The target is Stage V sporulation protein S, from the Terrabacteria group.

Target sequence: METLRVSGKSRPNAVAGAIAALLRTQGEVEVQAIGPAAVNQAVKAIAIARGYIVPDQLDLQTQPAFVKLDLEEEERTAVRFTIASYKTQ

Starting binder sequence: SSLEEEFAKAGKFTDEGMKQYMELFDLLENVHDKILNGESPEEAEKEFKKQLSKAAPMTRLIMLNTMKTMMKLLLKKLAQ

A model of the two together, with the target as the first chain:
């Protein structure tokens, strides 16, 4: 499963394009976001990607999970989004 | 673990839940911006709490963690 890393500076449309491409070709993708701005960009990108795959007769499901940052003193939000596509036909 | 159980109970991260999260994030940023600028955050906090109470369980779960992280960042900035 391919993993996309997102930052707070990532462009949601560009990330969404990558998500859509991987969903078309592999049916799944993982997105990792460290910090609250990155999480927000990831959520935006996933929402946009949902629109991009409609012409392919695909929709997506996503399951977030926290990645523990106890390894870092700052207790930053790290979220992993597991994304899978399915046919809407 | 109890964290995995909380995610399972919270259900799917739906399209509506994602929209709620994006709105909540913008509202929380506004609260923090007002505090940093020395403005009263009370109306912004009221709106944030209102929308948080309406949010789907998965959205609330992610946002509570975001609130904790952003509060630590805010306190760090105020200490400078």
């Amino acid at each position: 499963m391919e993993t996309l890393r997102v930052s707070g500076k990532s462009r949601p449309n560009a990330v969404a394009g990558a998500i859509a491409a991987l969903l078309r070709t592999q049916g799944e993708v993982e997105v990792q976001a460290i910090g609250p701005a990155a999480v927000n960009q990831a959520v935006k990108a996933i929402a946009i990607a949902r629109g991009y795959i409609v012409p392919d007769q695909l929709d997506l499901q996503t399951q977030p999970a926290f990645v523990k940052l106890d390894l870092e003193e700052e207790e930053r939000t790290a979220v992993r989004f597991t994304i899978a596509s399915y046919k809407t036909q | 673990s109890s964290l995995e159980e909380e995610f399972a109970k919270a259900g799917k991260f739906t399209d509506e839940g994602m929209k709620q999260y994006m709105e909540l994030f913008d509202l929380l940023e506004n609260v923090h911006d007002k505090i940093l600028n020395g403005e009263s955050p009370e109306e912004a906090e009221k709106e944030f709490k209102k929308q948080l109470s309406k949010a789907a369980p998965m959205t609330r779960l992610i946002m509570l963690n975001t609130m904790k992280t952003m509060m630590k960042l805010l306190l760090k900035k105020l200490a400078q």

Every structure and every effect on binding described here comes from a computer prediction, not a measurement.

## Trial 1: Positions 68 and 70

What does Lys68→Glu + Met70→Lys do in the binder's fourth helix, where Lys68 grazes the target's Glu75 and Met70 rests on its Pro36?

It gives a poorer predicted binder, so the starting design remains the template, the best design so far. Glu68 makes no lasting contact, while Lys70 still meets target Pro36, now joined by binder Thr66. Lysine may suit that nonpolar ring less than methionine does, though either change could be responsible.

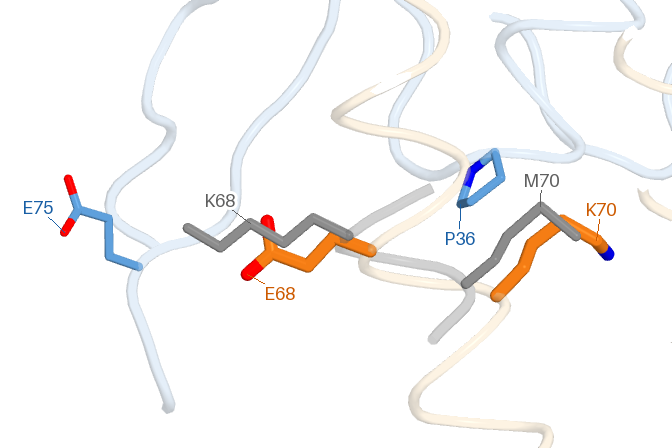
Lys68→Glu + Met70→Lys, with old side chains in gray, new ones in orange, and target Pro36 and Glu75 in blue. Only one of the repeated predictions is pictured each time, with dashes for its possible hydrogen bonds; the discussion ignores those that don't recur across predictions.

## Trial 2: Position 13

Binder Phe13 reaches from a loop to the target's Val43, Thr62, Pro64 and Phe81. How does Phe13→Val fare?

The variant is predicted to bind far more weakly and cannot be placed reliably on the target. Valine is also hydrophobic, but probably too short to span a patch shared between the target's helix and strands.

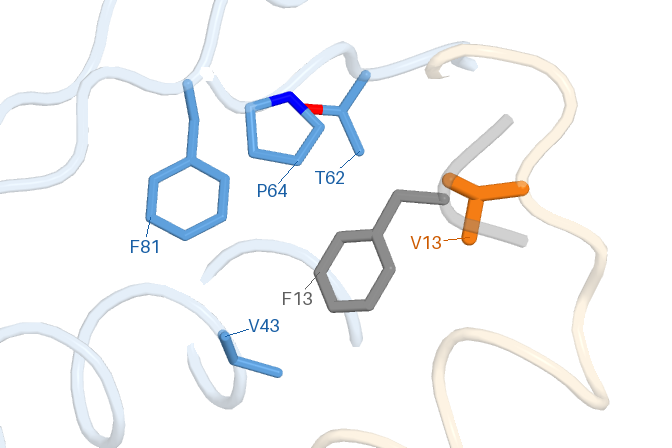
Phe13→Val, overlaid on the template's pose, with target Val43, Thr62, Pro64 and Phe81.

## Trial 3: Positions 21, 65 and 72

In the binder's second helix, Tyr21 lies against target Val39 and Val43. In its fourth, Asn65 touches target Phe66 and Thr77, and Lys72 forms a salt bridge with target Glu75. What follows from Tyr21→Asn + Asn65→Asp + Lys72→Ala?

The result is a far poorer predicted binder with no dependable pose. Removing the aromatic cover from the valines is a plausible cause, but the other changes may also contribute.

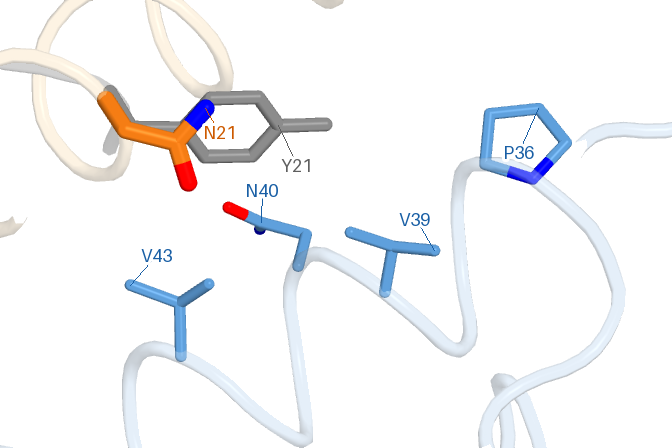
Tyr21→Asn, overlaid on the template's pose, with target Pro36, Val39, Asn40 and Val43.

## Trial 4: Position 62

Ile62, in the binder's fourth helix, sits against target Pro64. What happens with Ile62→Arg?

Predicted binding is far weaker, and the binder's placement becomes uncertain. A long, charged side chain is probably hard to accommodate on this nonpolar surface, where it would shed water without gaining a partner.

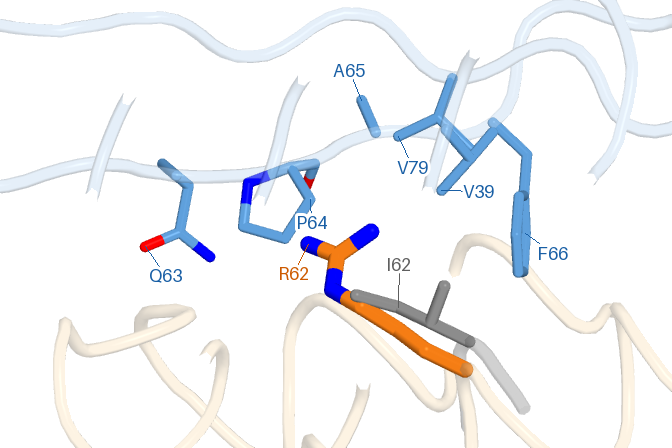
Ile62→Arg, overlaid on the template's pose, with target Val39, Pro64, Phe66 and Val79.

## Trial 5: Positions 13, 15 and 68

Binder Phe13 covers the patch around target Phe81, Asp15 in the second helix pairs with target Arg50, and Lys68 brushes target Glu75. Where does Phe13→Gln + Asp15→Tyr + Lys68→His lead?

It leads to a far poorer predicted binder, with no convincing arrangement of the complex. Losing Phe13 could be enough, as trial 2 suggests, although the salt bridge partner for target Arg50 goes too.

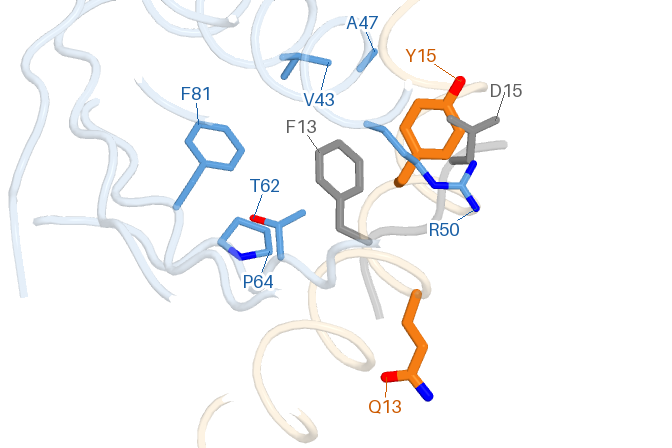
Phe13→Gln + Asp15→Tyr, overlaid on the template's pose, with target Val43, Arg50, Pro64 and Phe81.

## Trial 6: Positions 7 and 21

Phe7, in the binder's first helix, lies along target Pro64, Ala65 and Phe66, while binder Tyr21 covers target Val39 and Val43. What comes of Phe7→Tyr + Tyr21→Asp?

This design is predicted to bind far more weakly, and its pose is unresolved. A carboxylate beside the valines seems harsher than an added hydroxyl at position 7, but neither change is tested alone.

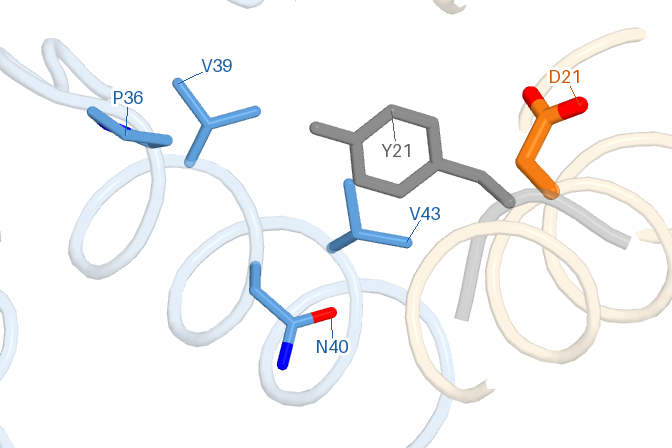
Tyr21→Asp, overlaid on the template's pose, with target Pro36, Val39, Asn40 and Val43.

## Trial 7: Positions 15 and 73

How does Asp15→Met + Leu73→Glu fare, given that binder Asp15 forms a salt bridge with target Arg50 and Leu73, in the fourth helix, only skims target Pro36?

It is a better predicted binder and becomes the template. Met15 lies against target Ala47 and Arg50, while Glu73 stays at the margin. Binder Tyr21 gains contact with target Asn40, and binder Thr66 with target Pro36. Methionine's broader packing may outweigh an exposed salt bridge, though the gain belongs to the pair of changes.

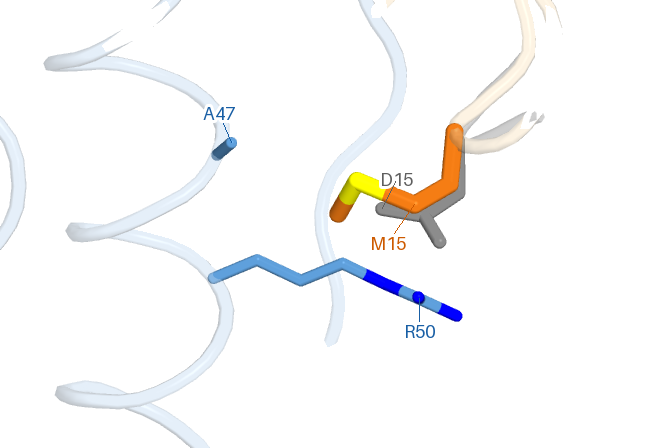
Asp15→Met with target Ala47 and Arg50.

## Trial 8: Position 25

Phe25, in the binder's second helix, covers target Pro36, Ala37 and Asn40. What is the effect of Phe25→Met?

The variant is predicted to bind far more weakly. Met25 keeps only target Asn40, which binder Tyr21 no longer touches. A broad, rigid ring appears to cover the start of this target helix in a way a flexible chain cannot.

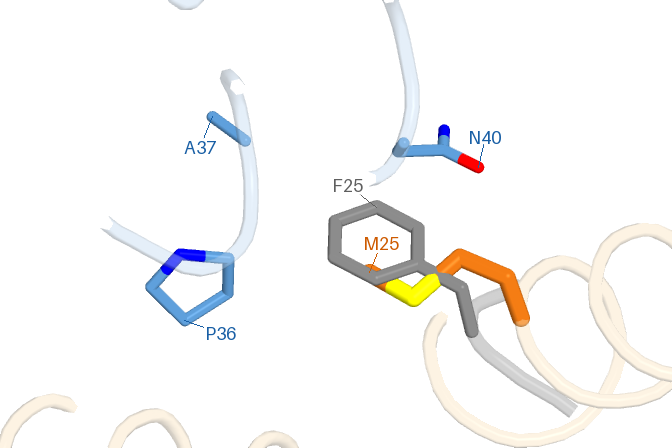
Phe25→Met with target Pro36, Ala37 and Asn40.

## Trial 9: Positions 66 and 69

Thr66 and Thr69, in the binder's fourth helix, both touch target Pro36. What does Thr66→Phe + Thr69→His bring?

A far poorer predicted binder results. The new phenylalanine reaches target Gly35, Pro36, Val39 and Thr77, and His69 stays on Pro36. Binder Tyr21 gains a hydrogen bond to that proline's backbone but leaves target Val43. The added bulk may therefore displace useful packing even as it creates contacts.

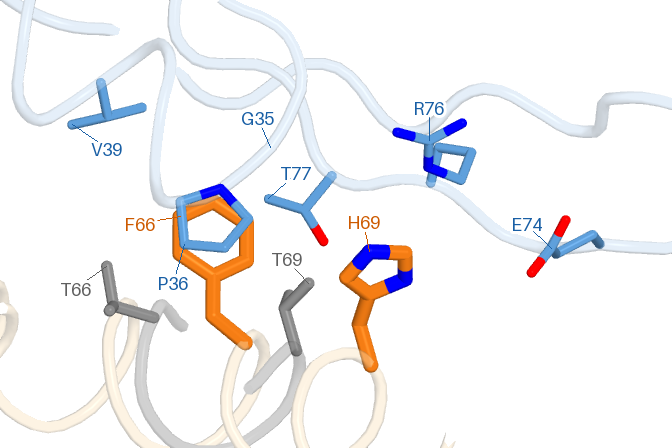
Thr66→Phe + Thr69→His with target Gly35, Pro36, Val39 and Thr77.

## Trial 10: Positions 8, 62 and 71

Binder Ile62 touches target Pro64, whereas Ala8 in the first helix and Met71 in the fourth have no consistent contact. How does Ala8→Lys + Ile62→Leu + Met71→Lys turn out?

It is predicted to bind more tightly, and all three changes enter the template. Leu62 reaches target Phe66 and Val79 as well as Pro64, while neither lysine engages the target. Leucine's shape probably fits these strands better, although indirect help from the lysines remains possible.

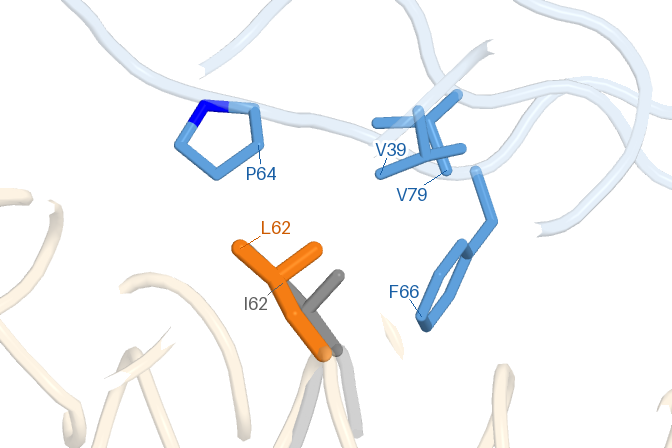
Ile62→Leu with target Val39, Pro64, Phe66 and Val79.

## Trial 11: Position 18

Met18, in the binder's second helix, nestles against target Val43, Ile46 and Thr62. What about Met18→Leu?

This is a poorer predicted binder. Leu18 trades target Thr62 for Ala47, and its neighbours adjust. Binder Phe13 gains a backbone hydrogen bond to target Gln63 but loses Val43, binder Met15 moves from target Ala47 to Leu60, and binder Tyr21 loses target Asn40. The branched side chain seems to unsettle the surrounding packing.

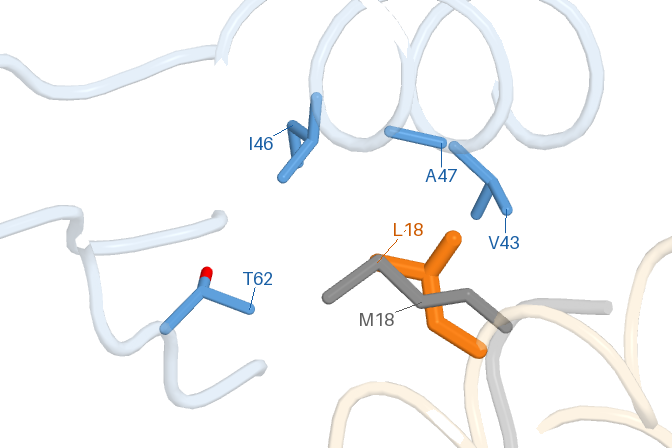
Met18→Leu with target Val43, Ile46, Ala47 and Thr62.

## Trial 12: Position 25

What does Phe25→Gly do where the binder's ring meets target Pro36, Ala37 and Asn40?

Predicted binding is far weaker, with no trustworthy pose. Glycine removes the side chain and may also loosen the helix. Together with the methionine result, this points to a need for the ring.

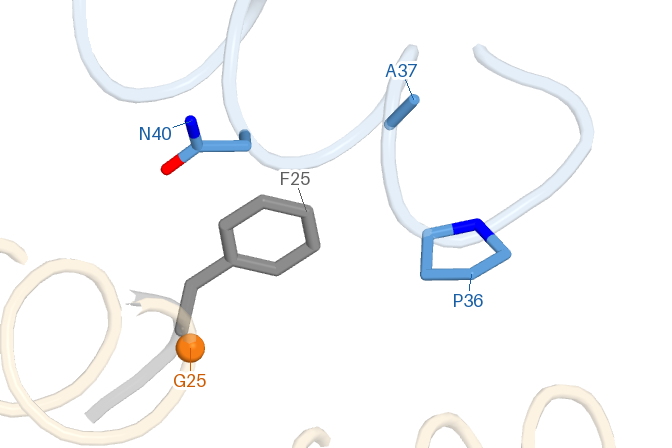
Phe25→Gly with target Pro36, Ala37 and Asn40.

## Trial 13: Position 22

Met22, in the binder's second helix, leans on target Val43 and Lys44. How does Met22→Asp compare?

It is a far poorer predicted binder. Asp22 forms a salt bridge with target Lys44 but gives up Val43, and binder Phe13 loses target Thr62. The charge pair apparently cannot repay the lost hydrophobic contact.

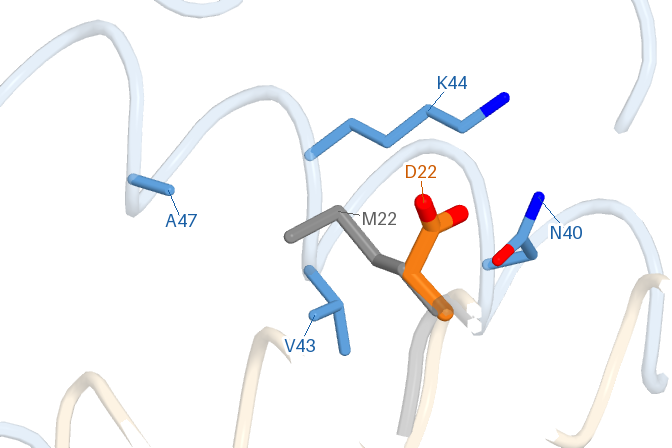
Met22→Asp with target Asn40, Val43, Lys44 and Ala47.

## Trial 14: Positions 15, 61 and 66

Binder Met15 rests on target Ala47 and Arg50. In the fourth helix, Leu61 lightly touches target Phe66, and Thr66 meets target Pro36. What results from Met15→Glu + Leu61→Tyr + Thr66→Phe?

The design is predicted to bind far more weakly, and no reliable pose emerges to explain why. Phenylalanine at binder position 66 also appears in trial 9, so crowding is a suspect, but it is never isolated.

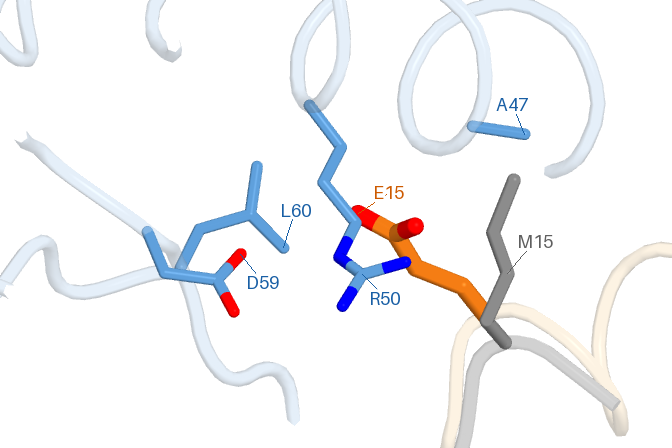
Met15→Glu, overlaid on the template's pose, with target Ala47, Arg50, Asp59 and Leu60.

## Trial 15: Position 66

With binder Thr66 sitting against target Pro36, what does Thr66→Asp do?

It makes a better predicted binder, which becomes the template. Asp66 still touches target Pro36, and the backbone of binder Phe13 gains a hydrogen bond to target Gln63. That bond also appears in trial 11, so the contacts do not clearly explain the gain.

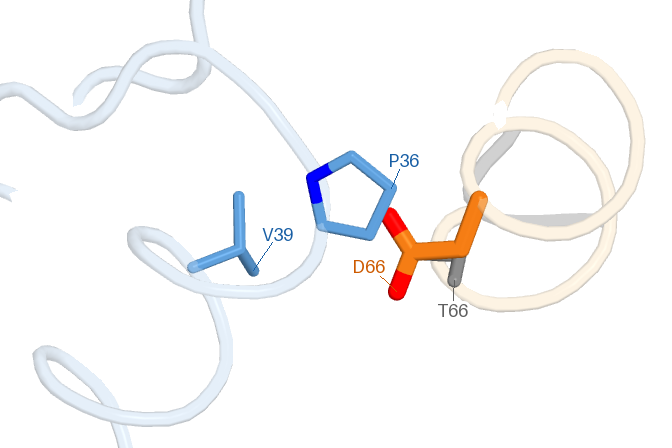
Thr66→Asp with target Pro36 and Val39.

## Trial 16: Position 11

Gly11, in the binder's loop, makes a backbone hydrogen bond to target Gln63. What follows from Gly11→Thr?

The variant is predicted to bind more weakly. Thr11 only grazes target Gln63 and Pro64, binder Leu3 loses target Phe66, and binder Phe7 loses target Pro64 and Ala65. Glycine may permit a loop shape that keeps the first helix against the strand.

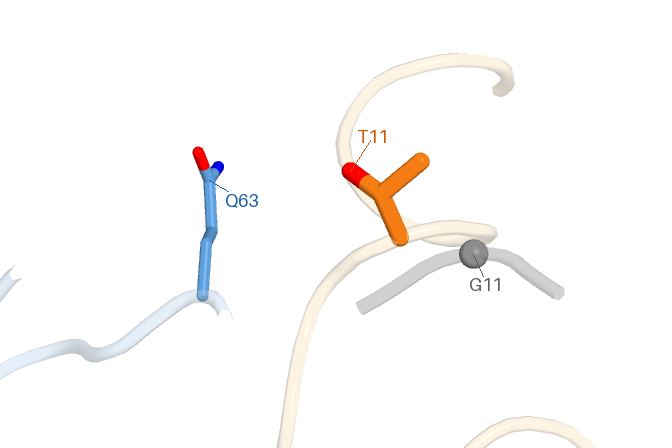
Gly11→Thr with target Gln63.

## What the predictions favor

The best design comes from trial 15 and is a far better predicted binder than the start. It carries Ala8→Lys + Asp15→Met + Ile62→Leu + Thr66→Asp + Met71→Lys + Leu73→Glu.

Final binder sequence: SSLEEEFKKAGKFTMEGMKQYMELFDLLENVHDKILNGESPEEAEKEFKKQLSKAAPMTRLLMLNDMKTMKKELLKKLAQ

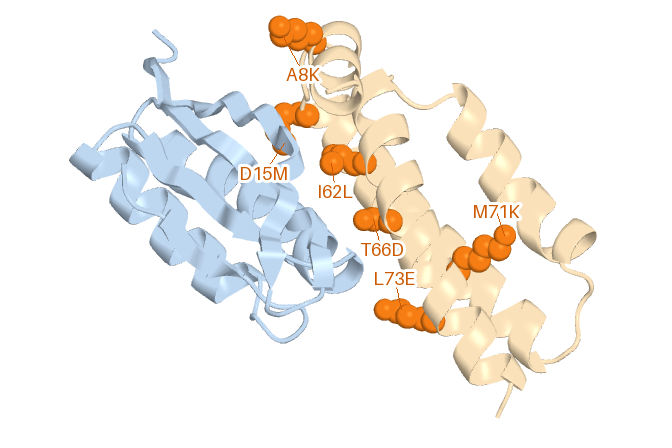
The whole final complex, with the target in pale blue, the binder in pale orange, and side chains that differ from the start as orange spheres.

Along the target's helix, from Pro36 to Arg50, the predictions favor continuous, largely hydrophobic cover. The binder supplies it with an aromatic ring at position 25, probably another at 21, and flexible methionines at 18, 22 and probably 15. Beside target Pro36, a compact aspartate is preferred to threonine at binder position 66.

On the target's strands, around Pro64 and Phe66, the favored binder has Phe13 bridging to the helix, nonpolar support from Phe7 and Leu62, and Gly11 bringing the loop backbone up to target Gln63.

The predictions argue against giving up the rings at binder positions 13 and 25, placing arginine at 62 or aspartate at 22, and introducing branched side chains at 11 or 18. Less certainly, because they come with other changes, small polar residues at 21 and bulky ones at 66 are also worth avoiding.